# Antibody Fv design against the RimM PRC barrel domain

The target was the PRC barrel domain of ribosome maturation factor RimM from Carboxydothermus hydrogenoformans.

Target sequence: ENEFYLFQLKGLTVYDLNYQKIGVVRTVLKNPANDLLVIDTIHDKELLLPFIKVFVKEVNLPEGFIKVELLPGM

Starting Fv, numbered sequentially along each chain: VH: QVQLQESGPGLVKPSETLSVTCTVSGGSISRSYDQWGWIRQPPGKGLEWIGSIFNYGIPNYNPSLKSRVTISVDTSKNQFSLKLSSVTAADTAVYYCARITLVIDYEEDPTATEITDHWGQGTLVTVSS VL: DIQMTQSPSTLSASVGDSVTITCRASQSIDSYLAWYQQKPGKAPKLLIYKASTLHSGVPSRFSGSGSGTEFTLTISSLQPDDFATYYCQQNYDGTYTFGQGTKLEIK

In silico complex, binder last:
């Protein structure tokens, strides 16, 4: 359940815990330590987010979204 | 223009805890993919990575030192710290703080590679009676 | 635990020479290897990452190659500024192990 093919994550809509849109996953970076989501945010900025349970709270492929909890100042 | 500066006592007694703090300026401890790390070098010897910490508080430690090492981060002060317990003369070294970050290749199979691109000037900590 | 072994430990050369330093990993690290230069009393300086990519501002006389378990740093046409100690480092498994260093001395 915690394993996903990286291609499945591209294009998913990213929401915060209150279902407010943060952006869309543009691509995923392979990294031996932690794979990273590259998110095009709603403010036209790039956010790189480690794909780990600290941040990623839900992956919903049928509905096409990822729910995340960002740290303050992120 | 990220700059790192180590601070702490230069002398520690055997069996006590070595403590060094790194202050970050010209930037902030804000990116979730950066690690804030500690490397040491005994006089006349090679480099040894001690450990690092992400801004969300999860550390990554050298297995050979793990039982004695605590690394912490305080993002509100833009600082991170090393504590090494139960020191002996073998722990005498120059202690460097550093930033480990990513260089990204956005080609067909996108990858990220970790580099240590910013180092503090180092501070000598001597373990002596 | 990934161990990194450098050879030689010390290397003597003259300005204008070309030298090669070798780094061996105890297991495959793909291309996740960096090279650093360190002068006495100074912090290390990143030269090469991902085995062969020059870091910004590093002169082109430095080059790196290799993958898997064997890697080389080559310095062509040595300059006075190049006499220093060189370290390899793996960044494959999150433990960032350094080699023991190679001291490049003026002949």
């Amino acid at each position: 359940e915690n394993e996903f093919y990286l291609f499945q994550l591209k294009g998913l809509t990213v929401y915060d815990l209150n279902y407010q849109k943060i952006g869309v996953v543009r691509t995923v970076l392979k990294n031996p330590a932690n794979d990273l989501l590259v998110i095009d945010t709603i403010h036209d900025k790039e956010l790189l987010l480690p794909f780990i349970k600290v941040f990623v709270k839900e992956v919903n492929l049928p509905e096409g979204f990822i729910k995340v909890e960002l740290l303050p100042g992120m | 223009q990220v700059q790192l500066q180590e601070s702490g006592p230069g002398l520690v007694k055997p069996s006590e805890t070595l403590s060094v703090t790194c202050t970050v300026s010209g930037g902030s401890i804000s990116r979730s993919y950066d690690q804030w790390g500690w490397i040491r070098q005994p006089p006349g010897k090679g480099l040894e990575w001690i450990g690092s910490i992400f801004n969300y508080g999860i550390p990554n430690y050298n297995p050979s030192l793990k039982s004695r090492v605590t690394i912490s981060v305080d993002t509100s002060k833009n600082q991170f710290s090393l504590k090494l317990s139960s020191v002996t003369a073998a722990d005498t070294a120059v202690y460097y703080c550093a930033r480990i970050t990513l260089v990204i290749d956005y080609e067909e199979d996108p990858t990220a590679t970790e580099i240590t691109d910013h180092w503090g000037q180092g501070t000598l900590v001597t373990v002596s009676s | 635990d990934i161990q990194m072994t450098q050879s030689p430990s010390t290397l003597s050369a003259s300005v204008g020479d070309s030298v090669t330093i070798t780094c061996r990993a105890s297991q495959s690290i793909d291309s996740y290897l960096a090279w650093y230069q360190q002068k006495p009393g100074k912090a290390p300086k990143l030269l090469i990452y991902k085995a062969s990519t020059l870091h910004s501002g590093v002169p082109s006389r430095f080059s790196g190659s290799g993958s898997g378990t064997e890697f080389t740093l080559t310095i062509s046409s040595l300059q006075p500024d190049d006499f220093a100690t060189y370290y390899c480092q793996q960044n494959y498994d999150g433990t960032y192990t350094f080699g023991q260093g190679t001291k490049l001395e003026i002949k």

Every structure and binding outcome described here was predicted by computation rather than measured.

Candidate 1. Heavy-chain S32R/Y56F altered CDR-H1 and CDR-H2, where S32 had rested against target P50 and F55, and Y56 against target I52, V54 and F55. The candidate was predicted to bind worse than the starting sequence and was dropped. R32 lay on target L47, while F56 met target P50, F55 and L71. A charged side chain may have suited this nonpolar surface poorly, though the lost tyrosine hydroxyl could also have mattered.

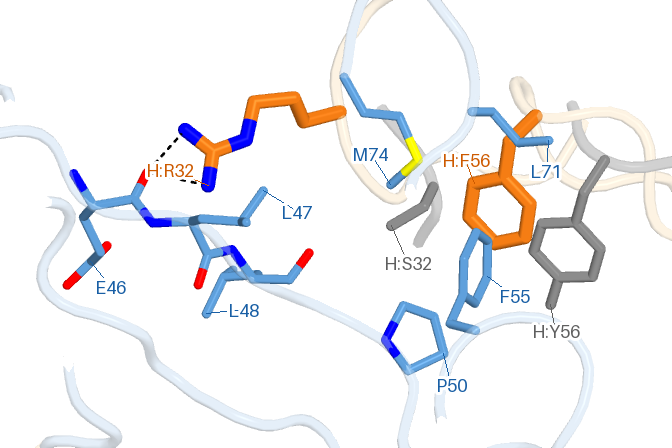
Heavy-chain S32R/Y56F near target L47, P50, F55 and L71, with old side chains in gray, new ones in orange and target residues in blue. In every panel, a dashed line is a polar contact in that particular model; the text counts only contacts that most of the models share.

Candidate 2. Heavy-chain I58L/T111S changed two peripheral residues: I58 in CDR-H2 had grazed target V54, and T111 in CDR-H3 had brushed target L29 and K30. The pair was computed to be favorable and became the parent sequence. L58 only skimmed target I52, but S111 settled against target K30, and heavy-chain E114 gained a hydrogen bond to target N31. The smaller serine may have let CDR-H3 sit closer.

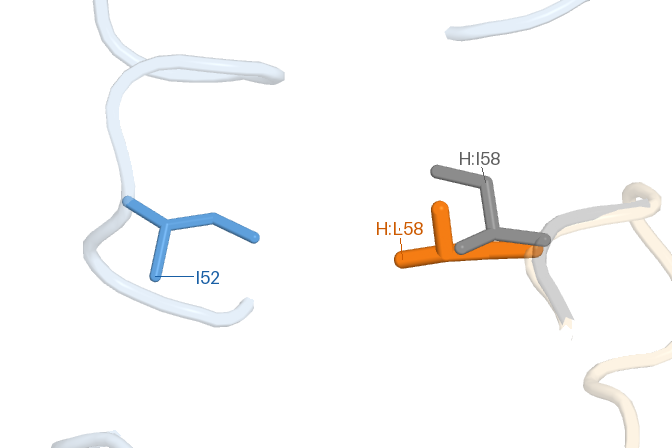
Heavy-chain I58L beside target I52, with the old binder laid onto the new pose.

Candidate 3. Heavy-chain S32Q/N55Y replaced CDR-H1 and CDR-H2 residues that had no stable target contact in the parent sequence. It was expected to enhance affinity, and both mutations were carried forward. Q32 lay along target L47 and L48 and hydrogen-bonded to the backbone of target E46 and L48, while heavy-chain Y33 gained a hydrogen bond to E46. Y55 just reached target G73 and M74. Glutamine's long, neutral amide probably suited the exposed strand backbone, although it was not tested alone.

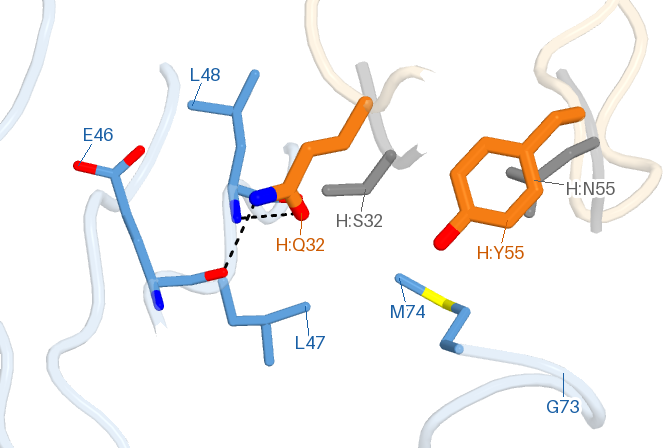
Heavy-chain S32Q/N55Y with target E46, L47, L48, G73 and M74.

Candidate 4. Heavy-chain S111T/A112V fell in CDR-H3. S111 had leaned on target K30; A112 had touched target L29 and used its backbone to hydrogen-bond to target K30 and N31. The candidate was predicted to bind much worse and was discarded. Those contacts survived, and V112 added packing on N31, but heavy-chain L102 left target L36 and heavy-chain E114 lost its bond to N31. Adjacent beta-branched side chains may have strained a segment that must pair closely with the target backbone.

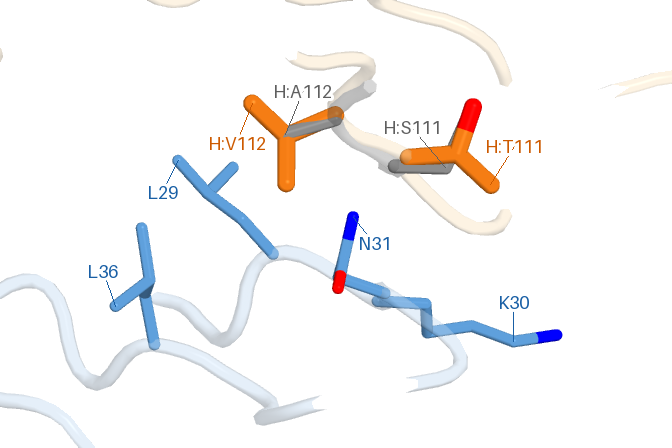
Heavy-chain S111T/A112V with target L29, K30, N31 and L36.

Candidate 5. Heavy-chain Q32T/P110S removed the glutamine that held target E46 to L48 and a CDR-H3 proline whose backbone bonded to that of target K30. By the model, the candidate was far less likely to bind, so the parent sequence stood. The pose shifted, placing T32 on target M74 and leaving S110 in faint contact with target V28 to K30. Threonine was probably too short to replace glutamine, and serine may have loosened a loop that proline had stiffened.

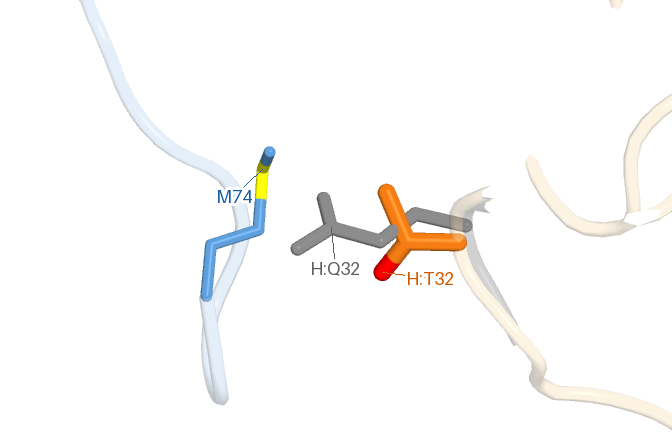
Heavy-chain Q32T beside target M74, with the old binder laid onto the new pose.

Candidate 6. Heavy-chain A112Y was combined with light-chain D93S in CDR-L3. A112 had packed only on target L29, alongside its backbone bonds, and D93 had grazed target A33. The combination was predicted to be helpful and became the parent sequence. Y112 kept the backbone bonds, spread across target L29, K30, N31 and L36, and hydrogen-bonded to the backbone of target N34. S93 remained marginal. The broad ring and its hydroxyl probably outweighed the contacts lost by heavy-chain L102 and E114 and light-chain Y92.

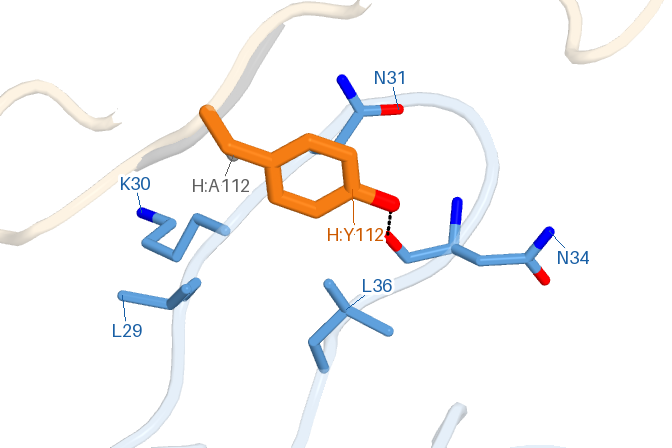
Heavy-chain A112Y with target L29, K30, N31, N34 and L36.

Candidate 7. Heavy-chain Y56L/T113A changed a tyrosine that by now covered target F55, L71 and M74, and a CDR-H3 threonine that brushed target N31. It was computed to be unfavorable and was not kept. L56 retained L71 and M74 but lost F55, while A113 still brushed N31. Leucine may have covered too little of the hydrophobic patch, and a new salt bridge between heavy-chain D109 and target K30 did not compensate.

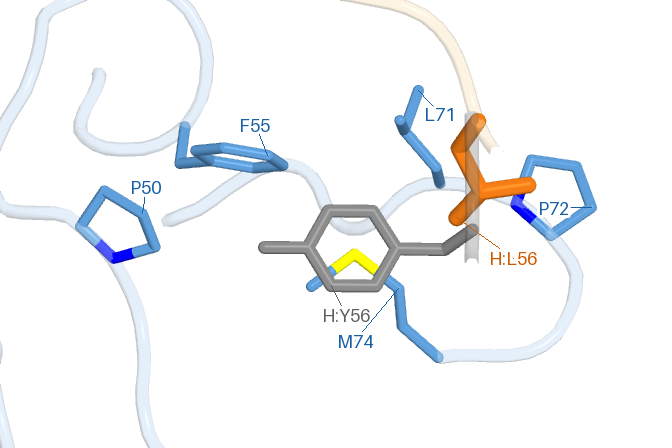
Heavy-chain Y56L with target P50, F55, L71, P72 and M74.

Candidate 8. Heavy-chain Q32Y/Y112D replaced both the glutamine on the target's E46 to L48 strand and the tyrosine spanning target L29 to L36. The pair was expected to reduce affinity sharply and was rejected. The model could not place the antibody reliably, so no new contacts could be read. Aspartate would plausibly fit badly against leucines, and tyrosine might not reproduce glutamine's hydrogen bonds.

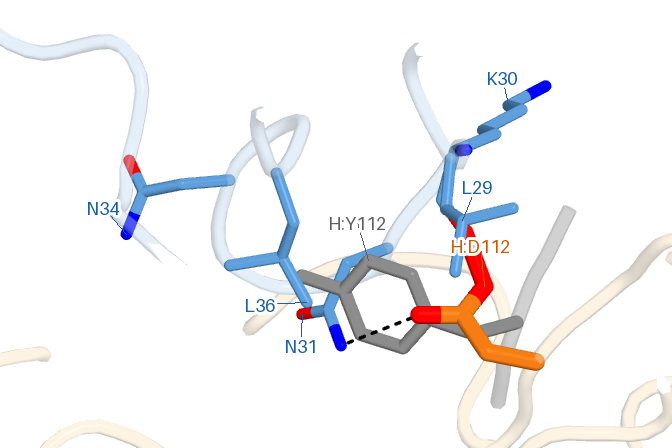
Heavy-chain Y112D with target L29, K30, N31, N34 and L36.

Candidate 9. Heavy-chain L58I/Y112A restored two starting residues. L58 had come to rest on target V54 and F55, and Y112 had covered target L29, K30, N31 and L36. The candidate was predicted to bind worse and was set aside. I58 kept its partners and added target L71, whereas A112 packed only on L29 and lacked the bond to target N34. Heavy-chain L102 and E114 regained their contacts, so the missing tyrosine seemed the likelier cause.

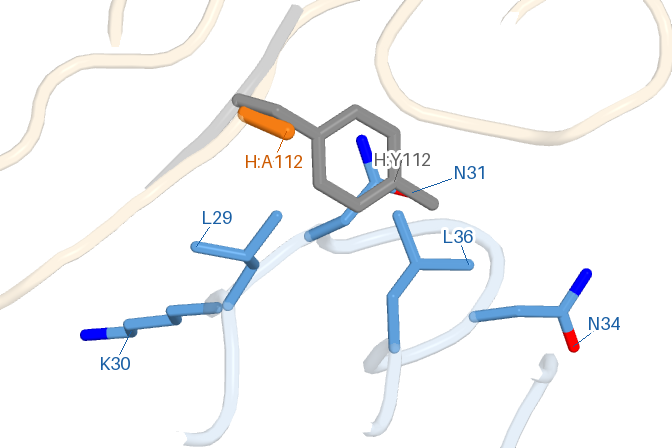
Heavy-chain Y112A with target L29, K30, N31, N34 and L36.

Candidate 10. Heavy-chain Y56G came with light-chain Y32L in CDR-L1. The former tyrosine had lain across target F55, L71 and M74, and the latter against target P32. The mutations were predicted to be harmful together, leaving the parent sequence in place. L32 still packed on P32, but G56 scarcely reached L71. With no side chain, glycine presumably left the hydrophobic patch underfilled.

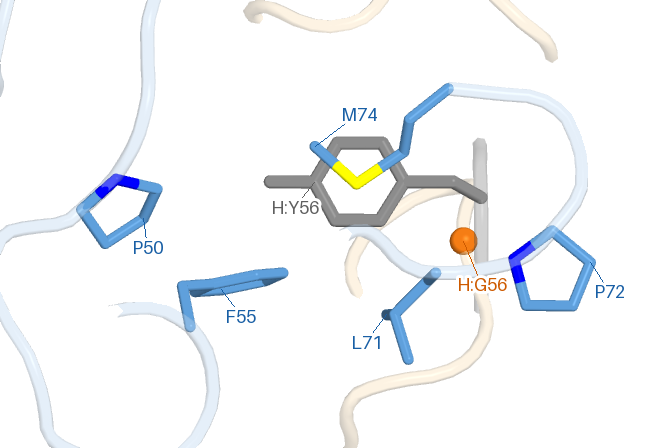
Heavy-chain Y56G with target P50, F55, L71, P72 and M74.

Candidate 11. Heavy-chain Q32T/I104G shortened the glutamine bonded to the backbone of target E46 and L48, and a CDR-H3 isoleucine resting on target L29. The model rated this candidate less likely to bind, and it was dropped. T32 only skimmed target L47 and L48, G104 hardly met L29, and heavy-chain Y33 lost its bond to E46. Both replacements probably lacked reach, even though heavy-chain Y106 moved onto target T27 and L29.

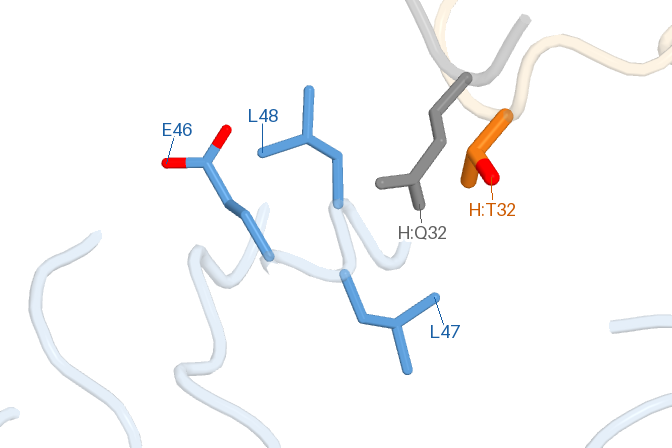
Heavy-chain Q32T with target E46, L47 and L48.

Candidate 12. Heavy-chain Y56R was paired with light-chain Y92W in CDR-L3. Y56 had contacted target F55, L71 and M74, and Y92 had contacted target P32. The pair was computed to be strongly unfavorable and was discarded. W92 stayed on P32, but R56 lost F55, and heavy-chain Q32 lost its bonds to the target backbone. A charge on the nonpolar patch may have unsettled the neighboring CDR-H1 contacts.

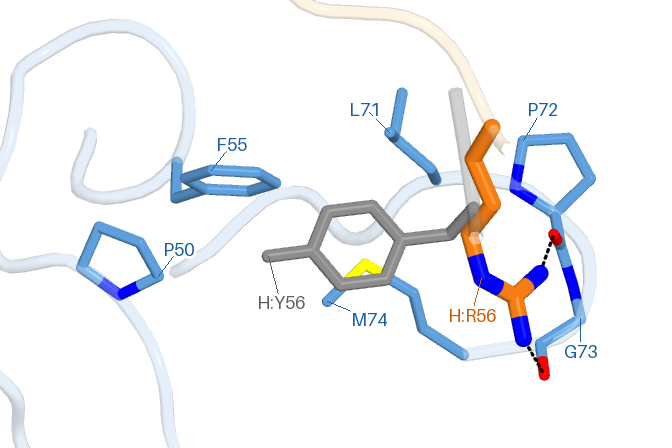
Heavy-chain Y56R with target P50, F55, L71, P72, G73 and M74.

Candidate 13. Heavy-chain Y56W/P110I enlarged the ring on target F55, L71 and M74 and replaced the proline backbone-bonded to target K30. It was expected to reduce affinity and was not adopted. W56 kept the same partners, and I110 kept the bond while adding contact with target L29. The contacts did not explain the outcome, though losing proline's rigidity was one possible cost.

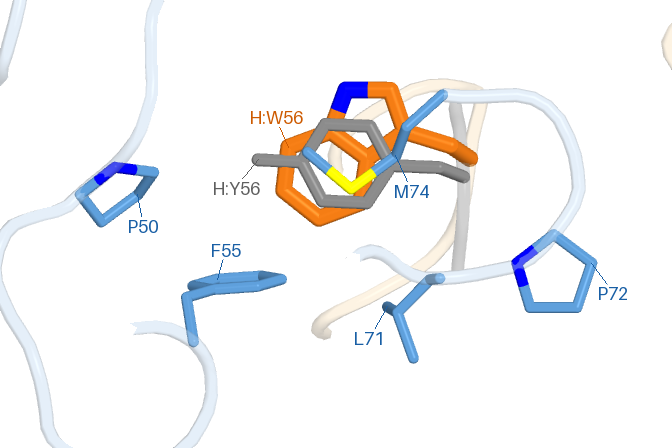
Heavy-chain Y56W with target P50, F55, L71, P72 and M74.

Candidate 14. Heavy-chain F54D in CDR-H2 accompanied light-chain Y32G. F54 had lightly touched target P50, and Y32 had packed against target P32. The candidate was predicted to bind worse, so the parent sequence was retained. Neither new residue held a stable target contact, and heavy-chain Y56 moved from target L71 toward L48, L49 and P50. Uncovering P32 may have been costly, and F54 may have helped position CDR-H2.

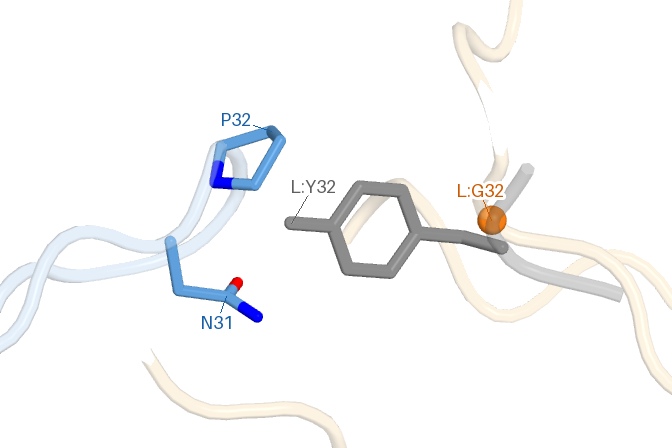
Light-chain Y32G with target N31 and P32.

Candidate 15. Heavy-chain Y56R/L58F changed the CDR-H2 residues that together covered target V54, F55, L71 and M74. It was predicted to be harmful and was rejected. R56 hydrogen-bonded to the backbone of target P72 and F58 packed on L71, but neither held F55. As in candidate 12, heavy-chain Q32 lost its bonds to the target backbone. The new polar contact apparently could not make up for these losses.

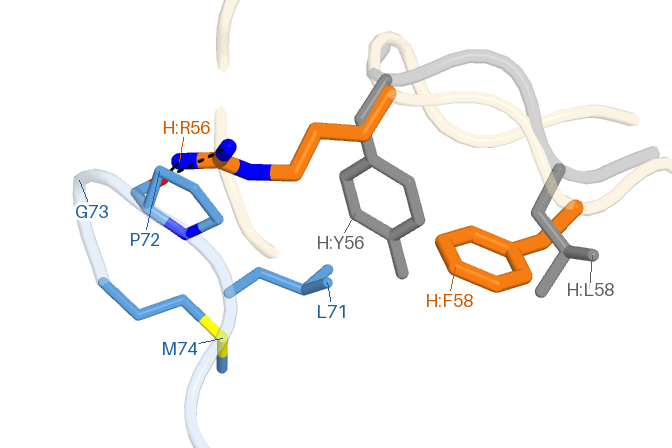
Heavy-chain Y56R/L58F with target L71, P72, G73 and M74, with the old binder laid onto the new pose.

Candidate 16. Heavy-chain Y55R/I104F replaced a tyrosine grazing target G73 and M74 and the isoleucine on target L29. The pair was predicted to be harmless but no improvement, and the parent sequence was kept. R55 hydrogen-bonded to the backbone of G73, and F104 bridged target L29 and L48, while heavy-chain Q32 and Y33 lost their bonds to target E46. Gains and losses may have roughly canceled.

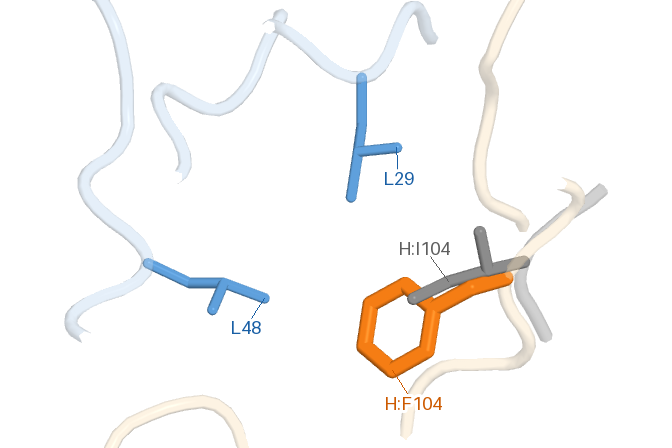
Heavy-chain I104F with target L29 and L48.

The best design overall was candidate 6, carrying heavy-chain S32Q/N55Y/I58L/T111S/A112Y and light-chain D93S. Its interface was modelled with confidence, and it was predicted to bind far better than the starting Fv.

Final sequence: VH: QVQLQESGPGLVKPSETLSVTCTVSGGSISRQYDQWGWIRQPPGKGLEWIGSIFYYGLPNYNPSLKSRVTISVDTSKNQFSLKLSSVTAADTAVYYCARITLVIDYEEDPSYTEITDHWGQGTLVTVSS VL: DIQMTQSPSTLSASVGDSVTITCRASQSIDSYLAWYQQKPGKAPKLLIYKASTLHSGVPSRFSGSGSGTEFTLTISSLQPDDFATYYCQQNYSGTYTFGQGTKLEIK

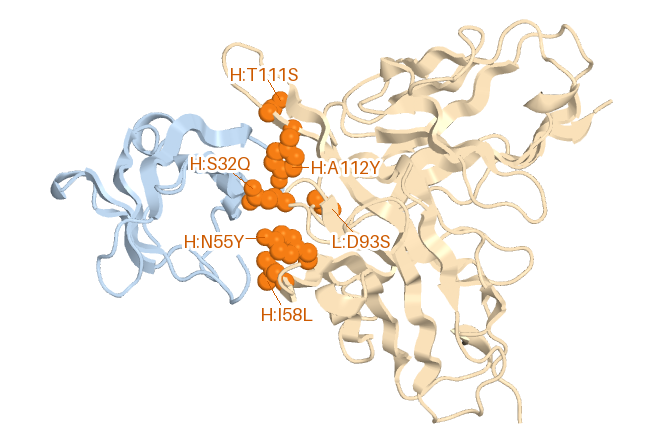
The whole final complex, with the target in pale blue, the binder in pale orange and side chains that differ from the start as orange spheres.

The predictions favored a binder that combined hydrogen bonds to the target backbone with cover for the hydrophobic surfaces nearby. Because mutations always came in pairs, preferences at single positions remained inferences. Along target L29 to L36, the favored CDR-H3 had a rigid proline at heavy-chain 110, a small serine at 111 and a tyrosine at 112 whose hydroxyl reached the backbone of target N34. Along target E46 to L48, it was glutamine at heavy-chain 32, supported by heavy-chain Y33. Heavy-chain Y56 and L58 covered target V54, F55, L71 and M74, and no candidate replacing Y56 matched its parent sequence. Heavy-chain 104 appeared to need a sizable hydrophobic side chain on target L29, and light-chain Y32 and Y92 supplied rings against target P32.

The predictions argued against charged residues at heavy-chain 32, 56 and 112, threonine or tyrosine at heavy-chain 32, and beta-branching at both heavy-chain 111 and 112. They also disfavored trimming contact residues to glycine, or gaining peripheral contacts at the expense of the bonds made by heavy-chain Q32.